User: The target is a bacterial polymerase beta nucleotidyltransferase domain-containing protein: MDKDIQSYIFIKKLKSLSFVKAIWLFGSRARGDNDERSDIDIAIICPNITDQEWLEVMDIIENADTLLKIDCVRFESTKISSELYENILKEKKIIYVKNKP

The starting nanobody, numbered sequentially along its chain, is: DVQLVESGGGLVQPGGSLRLSCAASGFTFSNYDPGWFRQAPGKEREFIGGIEAVVDITVYAVSVKGRFTISRDNSKNTLYLQMNSLRPEDTAVYYCAAFLVRGYDPDPPLEYWGQGTLVTVSS

The predicted pose of the binder on its target:
Amino acid sequence: MDKDIQSYIFIKKLKSLSFVKAIWLFGSRARGDNDERSDIDIAIICPNITDQEWLEVMDIIENADTLLKIDCVRFESTKISSELYENILKEKKIIYVKNKP
Amino acid sequence: DVQLVESGGGLVQPGGSLRLSCAASGFTFSNYDPGWFRQAPGKEREFIGGIEAVVDITVYAVSVKGRFTISRDNSKNTLYLQMNSLRPEDTAVYYCAAFLVRGYDPDPPLEYWGQGTLVTVSS
Repeated sequence: MDKDIQSYIFIKKLKSLSFVKAIWLFGSRARGDNDERSDIDIAIICPNITDQEWLEVMDIIENADTLLKIDCVRFESTKISSELYENILKEKKIIYVKNKP
Repeated sequence: DVQLVESGGGLVQPGGSLRLSCAASGFTFSNYDPGWFRQAPGKEREFIGGIEAVVDITVYAVSVKGRFTISRDNSKNTLYLQMNSLRPEDTAVYYCAAFLVRGYDPDPPLEYWGQGTLVTVSS
């Protein structure tokens, strides 16, 4: 049985960052064709942040409460290929929106 | 039924401007994340930019940032692409697309695409 993505401590820590506006799940876990060992693929929606603020995100990921590989994507990063952007848009499930009930 | 229809393509000189429109029928953009893509001959399709509807932010590819502006008019159910400072490398078929905004429960259809409009930037 796969652990609920919302129960991870690293997810809660990401939600606590003031500049994180949303978190999207993508990849096999978003599609529903994952298994318990599948990577955790997330995109962070964080417009107009500094590289130093992004390092706070990476610190949380590096110290995450899982042995699974976490692919954490800065959605507004210029380092993301157009193919990856399109795939994220097609697959995404919203798991957090700041200030949304 | 459901359609996305692009218009406004054509021939323009380098340094010129062009405004593309994408009219949606059969659904409303407010339930989708709309965006623009382009494909030049012999190249893979390239994401240009889009609007994330839930947080209401606009994202641009680095190749067009500062030159292109995406906007929408929900009352007309229309997405726009304003292209300024056009270059020959912007020559491509431009596609409007819309991606369903969803939580954990998927609903079909997940995406819609237009048929494309040709933009040619040439002297």

Expert: All structures and outcomes here are computed predictions, untested by experiment.

User: What happens with binder substitutions Gly103 to Tyr and Pro106 to Asp?

Expert: The pair is predicted to boost binding greatly, and this variant becomes the parent. In CDR3, Gly103 only grazes the target, whereas tyrosine rests against target Ile94. Position 106 stays peripheral, and binder Arg102 gains a hydrogen bond to the backbone of target Ala30. The added packing plausibly helps, but neither substitution is tested alone.

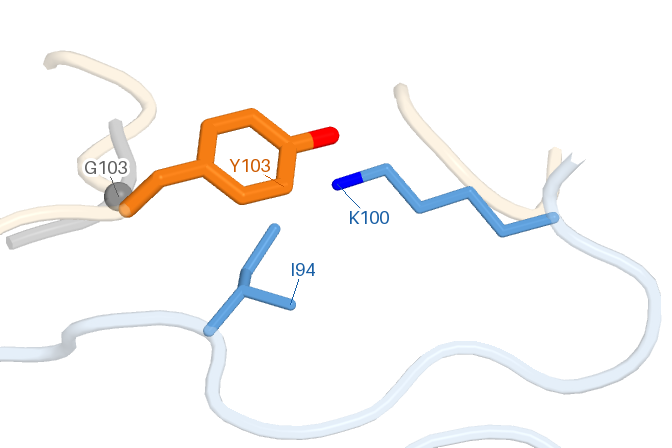
Gly103 to Tyr, with the old residue gray, the new one orange, and target Ile94 and Lys100 blue. Dashes in these pictures mark polar contacts in a single prediction; the text follows the consensus of the predictions, so the two can differ.

User: And binder Glu52 to Val?

Expert: This variant is predicted to bind more tightly and becomes the parent. Both side chains meet target Trp24 from CDR2, but valine probably suits that ring better because it buries no charge. Binder Asp33 also gains packing with target Lys92, as does binder Val101 with target Ile94.

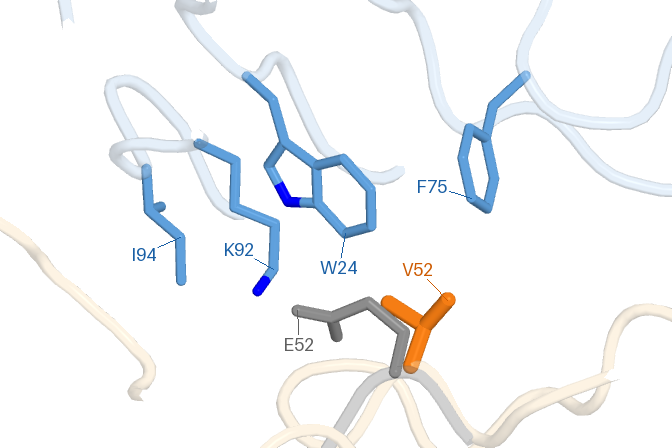
Glu52 to Val, with target Trp24, Phe75, Lys92 and Ile94.

User: What about binder Val59 to Tyr with Phe99 to Tyr?

Expert: Predicted binding is about the same, so the parent stays. In CDR2, Tyr59 keeps valine's contacts with target Phe75 and Glu76 and adds Tyr85. In CDR3, either ring at 99 lies against target Leu89 and Lys90. Elsewhere, binder Tyr104 gains packing while binder Asp105 loses its salt bridge to target Lys93, so gains and losses may cancel.

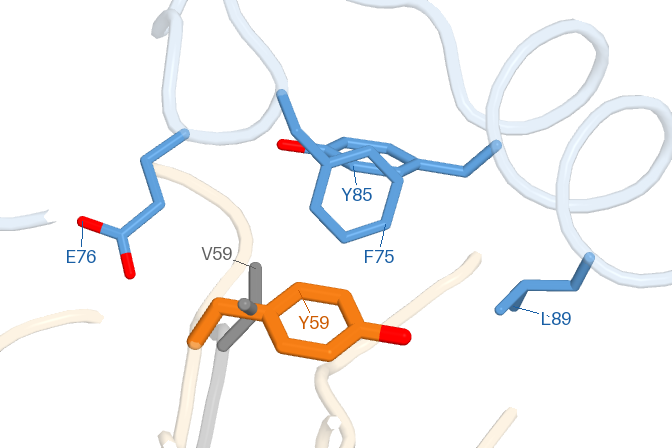
Val59 to Tyr, with target Phe75, Glu76, Tyr85 and Leu89.

User: How does binder Val52 to Lys fare?

Expert: It is predicted to bind far more weakly and is dropped. Valine sits against target Trp24, but the lysine variant has no reliable modelled pose, so its contacts are unknown. A long, charged side chain presumably fits this hydrophobic patch poorly.

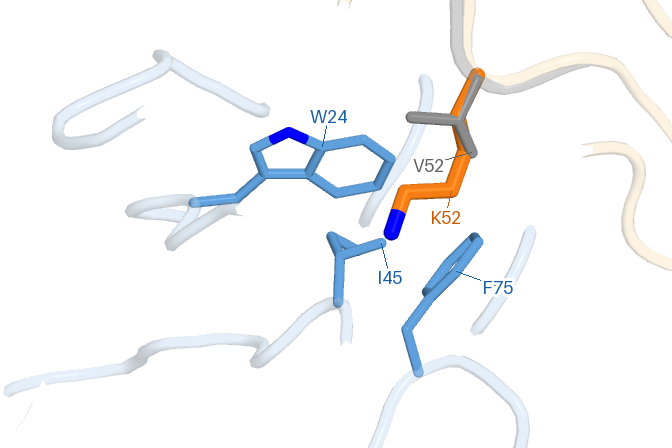
Val52 to Lys, laid onto the parent's pose, with target Trp24, Ile45 and Phe75.

User: And binder Val55 to Tyr?

Expert: This is predicted to diminish binding sharply, so valine stays. The CDR2 valine touches target Lys21. Tyrosine also reaches target Val97 through Lys100, hydrogen bonding to the backbone of Lys98 and Asn99, while binder Val54 loses contact with target Ile94. The ring may displace its loop, though the contacts alone do not explain so large a drop.

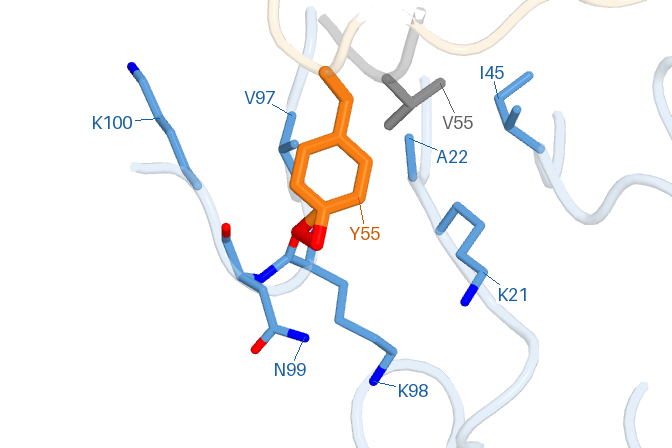
Val55 to Tyr, with target Lys21 and Val97 through Lys100.

User: What does binder Asp33 to Phe do?

Expert: The variant is predicted to bind more weakly and is set aside. Asp33, in CDR1, forms a salt bridge with target Lys92. Phenylalanine still touches that lysine and adds target Trp24 and Leu89, but the extra packing apparently cannot replace the charge pair. Binder Phe47 also loses its contacts with target Ser82.

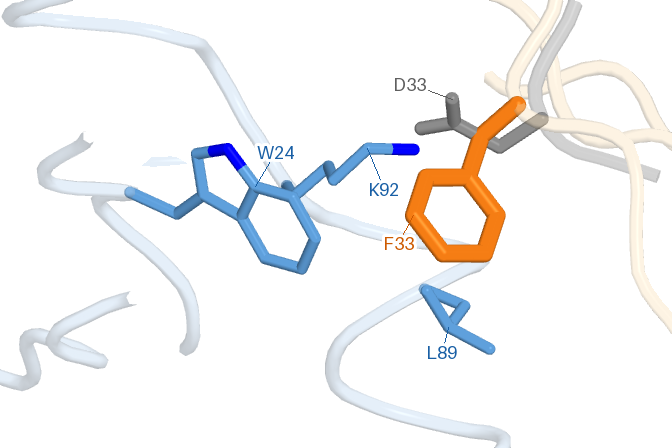
Asp33 to Phe, with target Trp24, Leu89 and Lys92.

User: What about a trial of binder Phe99 to Trp with Arg102 to Tyr?

Expert: Together they are predicted to diminish binding greatly, and neither is kept. Trp99 preserves the contacts with target Leu89 and Lys90. Arg102 lies along target Lys93 and hydrogen bonds to the backbone of Ala30, Glu91 and Ile94, whereas tyrosine merely brushes Ile94. Losing that CDR3 network is a likely cause, although tryptophan may contribute.

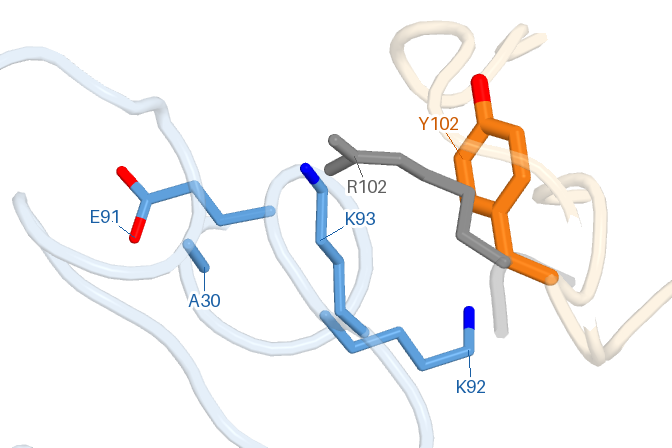
Arg102 to Tyr, with target Ala30, Glu91, Lys92 and Lys93.

User: And binder Val54 to Ile with Val101 to Leu?

Expert: Predicted binding hardly moves, and the parent stands. Position 54 in CDR2 still meets target Ile94 and Val97, and position 101 in CDR3 still meets Ile94. The larger side chains seem to do the same hydrophobic job.

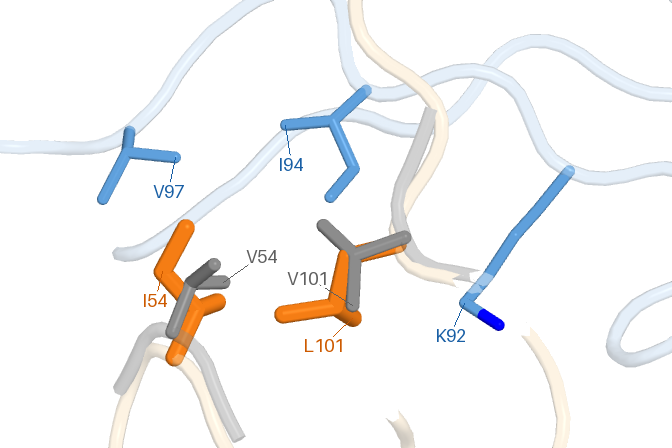
Val54 to Ile and Val101 to Leu, with target Lys92, Ile94 and Val97.

User: How about binder Ile57 to Phe with Arg102 to Trp?

Expert: This variant is predicted to bind more weakly and is dropped. In CDR2, Phe57 keeps the contact with target Pro47 and adds Glu76. Trp102 gives up arginine's hydrogen bonds and only skims target Ile94. That again suggests an aromatic ring cannot stand in for arginine, though neither trial isolates position 102.

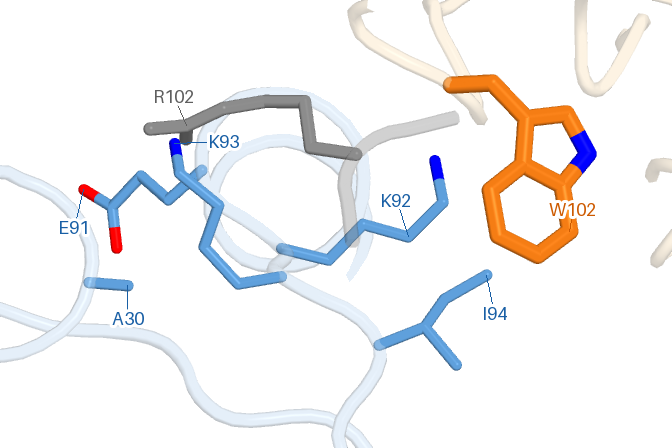
Arg102 to Trp, with target Ala30 and Glu91 through Ile94.

User: What happens with binder Ile57 to Val and Val59 to Tyr?

Expert: The pair is predicted to boost binding, giving a new parent. Val57 retains the contact with target Pro47. Tyr59 keeps target Phe75 and Glu76, adds Ile45 and hydrogen bonds to the backbone of Cys46. Binder Leu100 also gains a backbone hydrogen bond to target Lys92. Tyr59 lacks its bond in the earlier trial with Ile57 and Tyr99, so a smaller neighbour may let it settle differently, but the credit belongs to the pair.

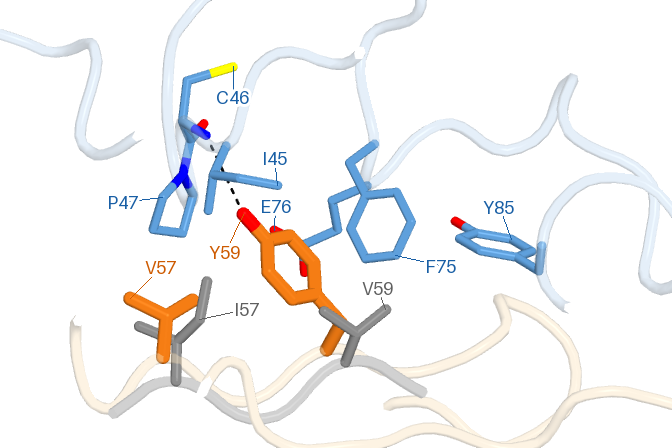
Ile57 to Val and Val59 to Tyr, with target Ile45, Cys46, Pro47, Phe75 and Glu76.

User: And binder Pro109 to Thr?

Expert: Binding is predicted to be essentially unchanged, so proline stays. Either residue at this CDR3 position scarcely reaches target Lys90, probably leaving little to gain or lose.

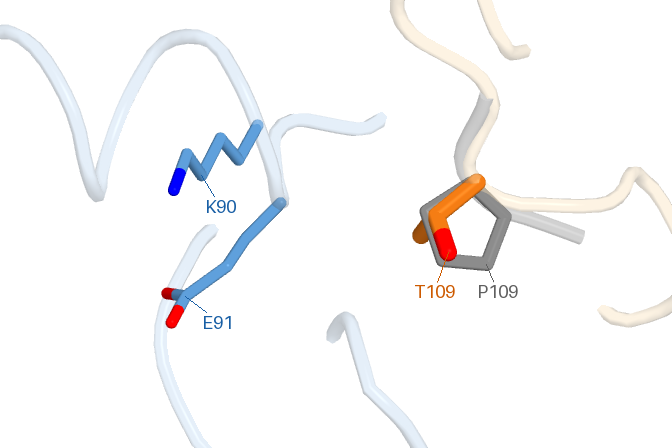
Pro109 to Thr, with target Lys90 and Glu91.

User: What about binder Asp33 to Ala with Pro109 to Glu?

Expert: The variant is predicted to bind far more weakly and is discarded. It cannot be placed reliably on the target, so its contacts are uncertain. Alanine cannot form aspartate's salt bridge with target Lys92, which makes it the likelier cause, but a new charge at peripheral position 109 could also matter.

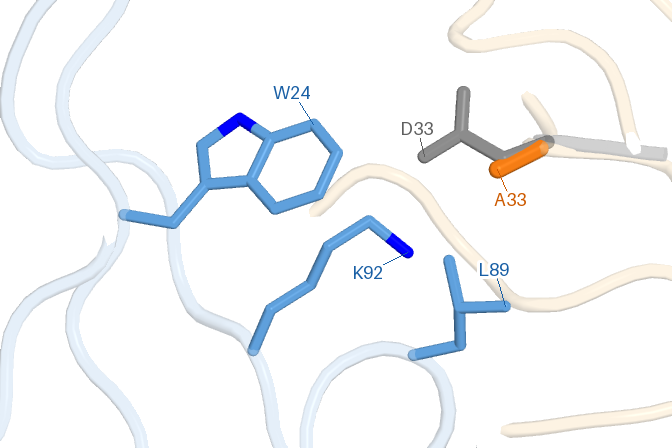
Asp33 to Ala, with target Trp24, Leu89 and Lys92.

User: How does binder Val52 to Pro fare?

Expert: Proline is predicted to diminish binding, so the parent stays. It keeps valine's contact with target Trp24 but loses Ile45. The bond from binder Leu100 to target Lys92 disappears, as does the salt bridge from binder Glu111 to target Lys90. Proline is nonpolar, but its shape and constrained backbone may fit less well.

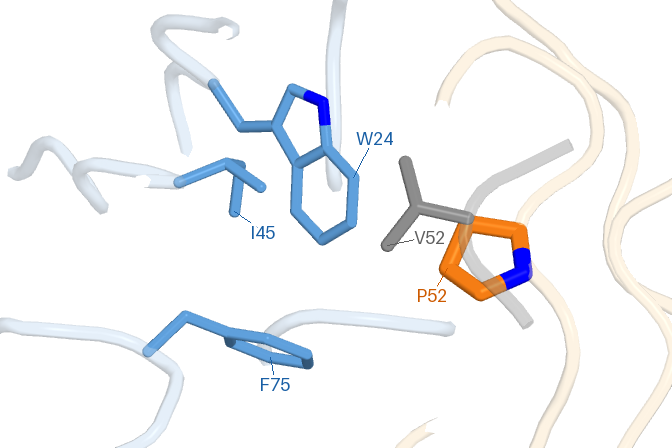
Val52 to Pro, with target Trp24, Ile45 and Phe75.

User: And binder Tyr59 to Arg with Glu111 to Asp?

Expert: This variant is predicted to bind more weakly and is not kept. Arg59 hydrogen bonds to target Tyr85 and the backbone of Phe75 and Ser77, but loses tyrosine's contacts with Ile45 and Cys46. In CDR3, the shorter Asp111 touches target Lys90 without glutamate's salt bridge. Either loss could outweigh the new bonds.

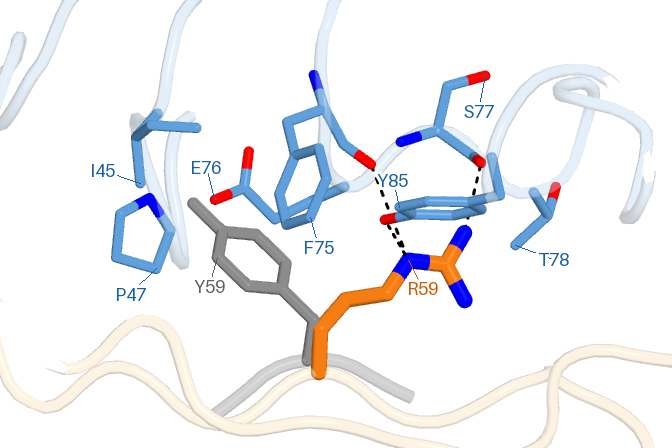
Tyr59 to Arg, with target Ile45, Phe75, Glu76, Ser77 and Tyr85.

User: What does binder Val52 to Glu do?

Expert: Restoring glutamate is predicted to diminish binding greatly, so valine stays. Glutamate touches target Trp24 but loses Ile45, and binder Tyr59, Leu100 and Val101 also lose contacts. Together with the lysine result, this suggests the patch disfavors charge of either sign.

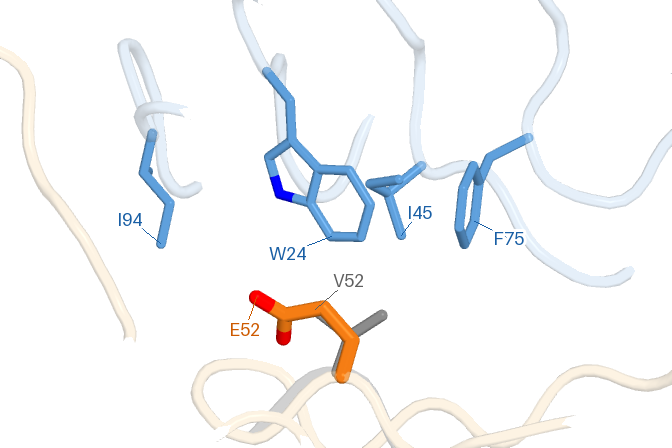
Val52 to Glu, with target Trp24, Ile45, Phe75 and Ile94.

User: And binder Tyr104 to Asn?

Expert: Predicted binding stays about level, and the parent is retained. Both side chains at this CDR3 position make only glancing contact with target Lys93, so the ring appears to contribute little.

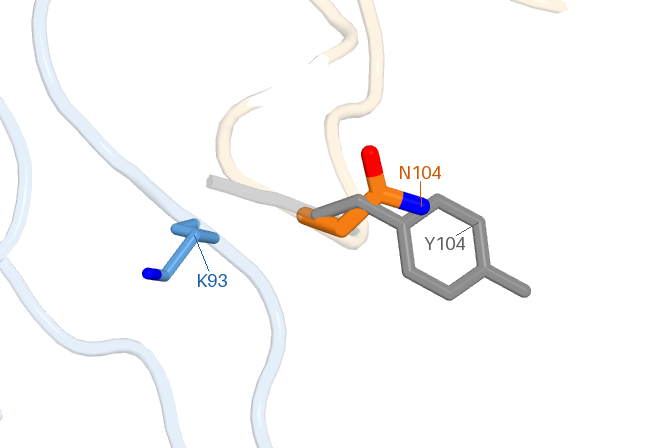
Tyr104 to Asn, with target Lys93.

User: Which design is best overall?

Expert: It carries Glu52 to Val, Ile57 to Val, Val59 to Tyr, Gly103 to Tyr and Pro106 to Asp, and is predicted to bind far more tightly than the start: DVQLVESGGGLVQPGGSLRLSCAASGFTFSNYDPGWFRQAPGKEREFIGGIVAVVDVTYYAVSVKGRFTISRDNSKNTLYLQMNSLRPEDTAVYYCAAFLVRYYDDDPPLEYWGQGTLVTVSS

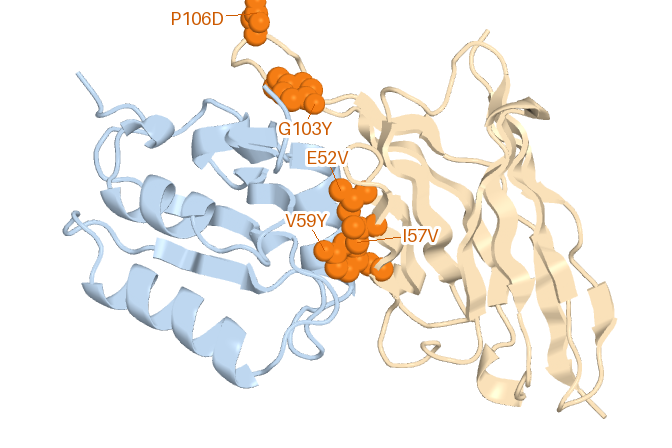
The final complex, with the target pale blue, the binder pale orange and side chains that differ from the start as orange spheres.

User: What does this target want from a binder?

Expert: The predictions favor a compact hydrophobic residue, valine, at binder position 52 against target Trp24 and Ile45, and an acidic one at 33 facing target Lys92. Paired substitutions support binder Arg102 bonding to the target backbone, binder Tyr103 against target Ile94, binder Val57 with Tyr59 around target Ile45 to Pro47, and perhaps binder Glu111 reaching target Lys90. Framework residues Phe37, Arg45, Phe47 and Trp113 line the target helix around Glu86, though no trial varies them.

Binder positions 104 and 109 look tolerant, as do 54 and 101 for similar hydrophobic residues. The predictions argue against charge or proline at 52, tyrosine at 55, removing the acid at 33 and, less certainly, aromatic rings at 102. Extra contacts seem to help little when they cost an existing salt bridge or hydrogen bond network.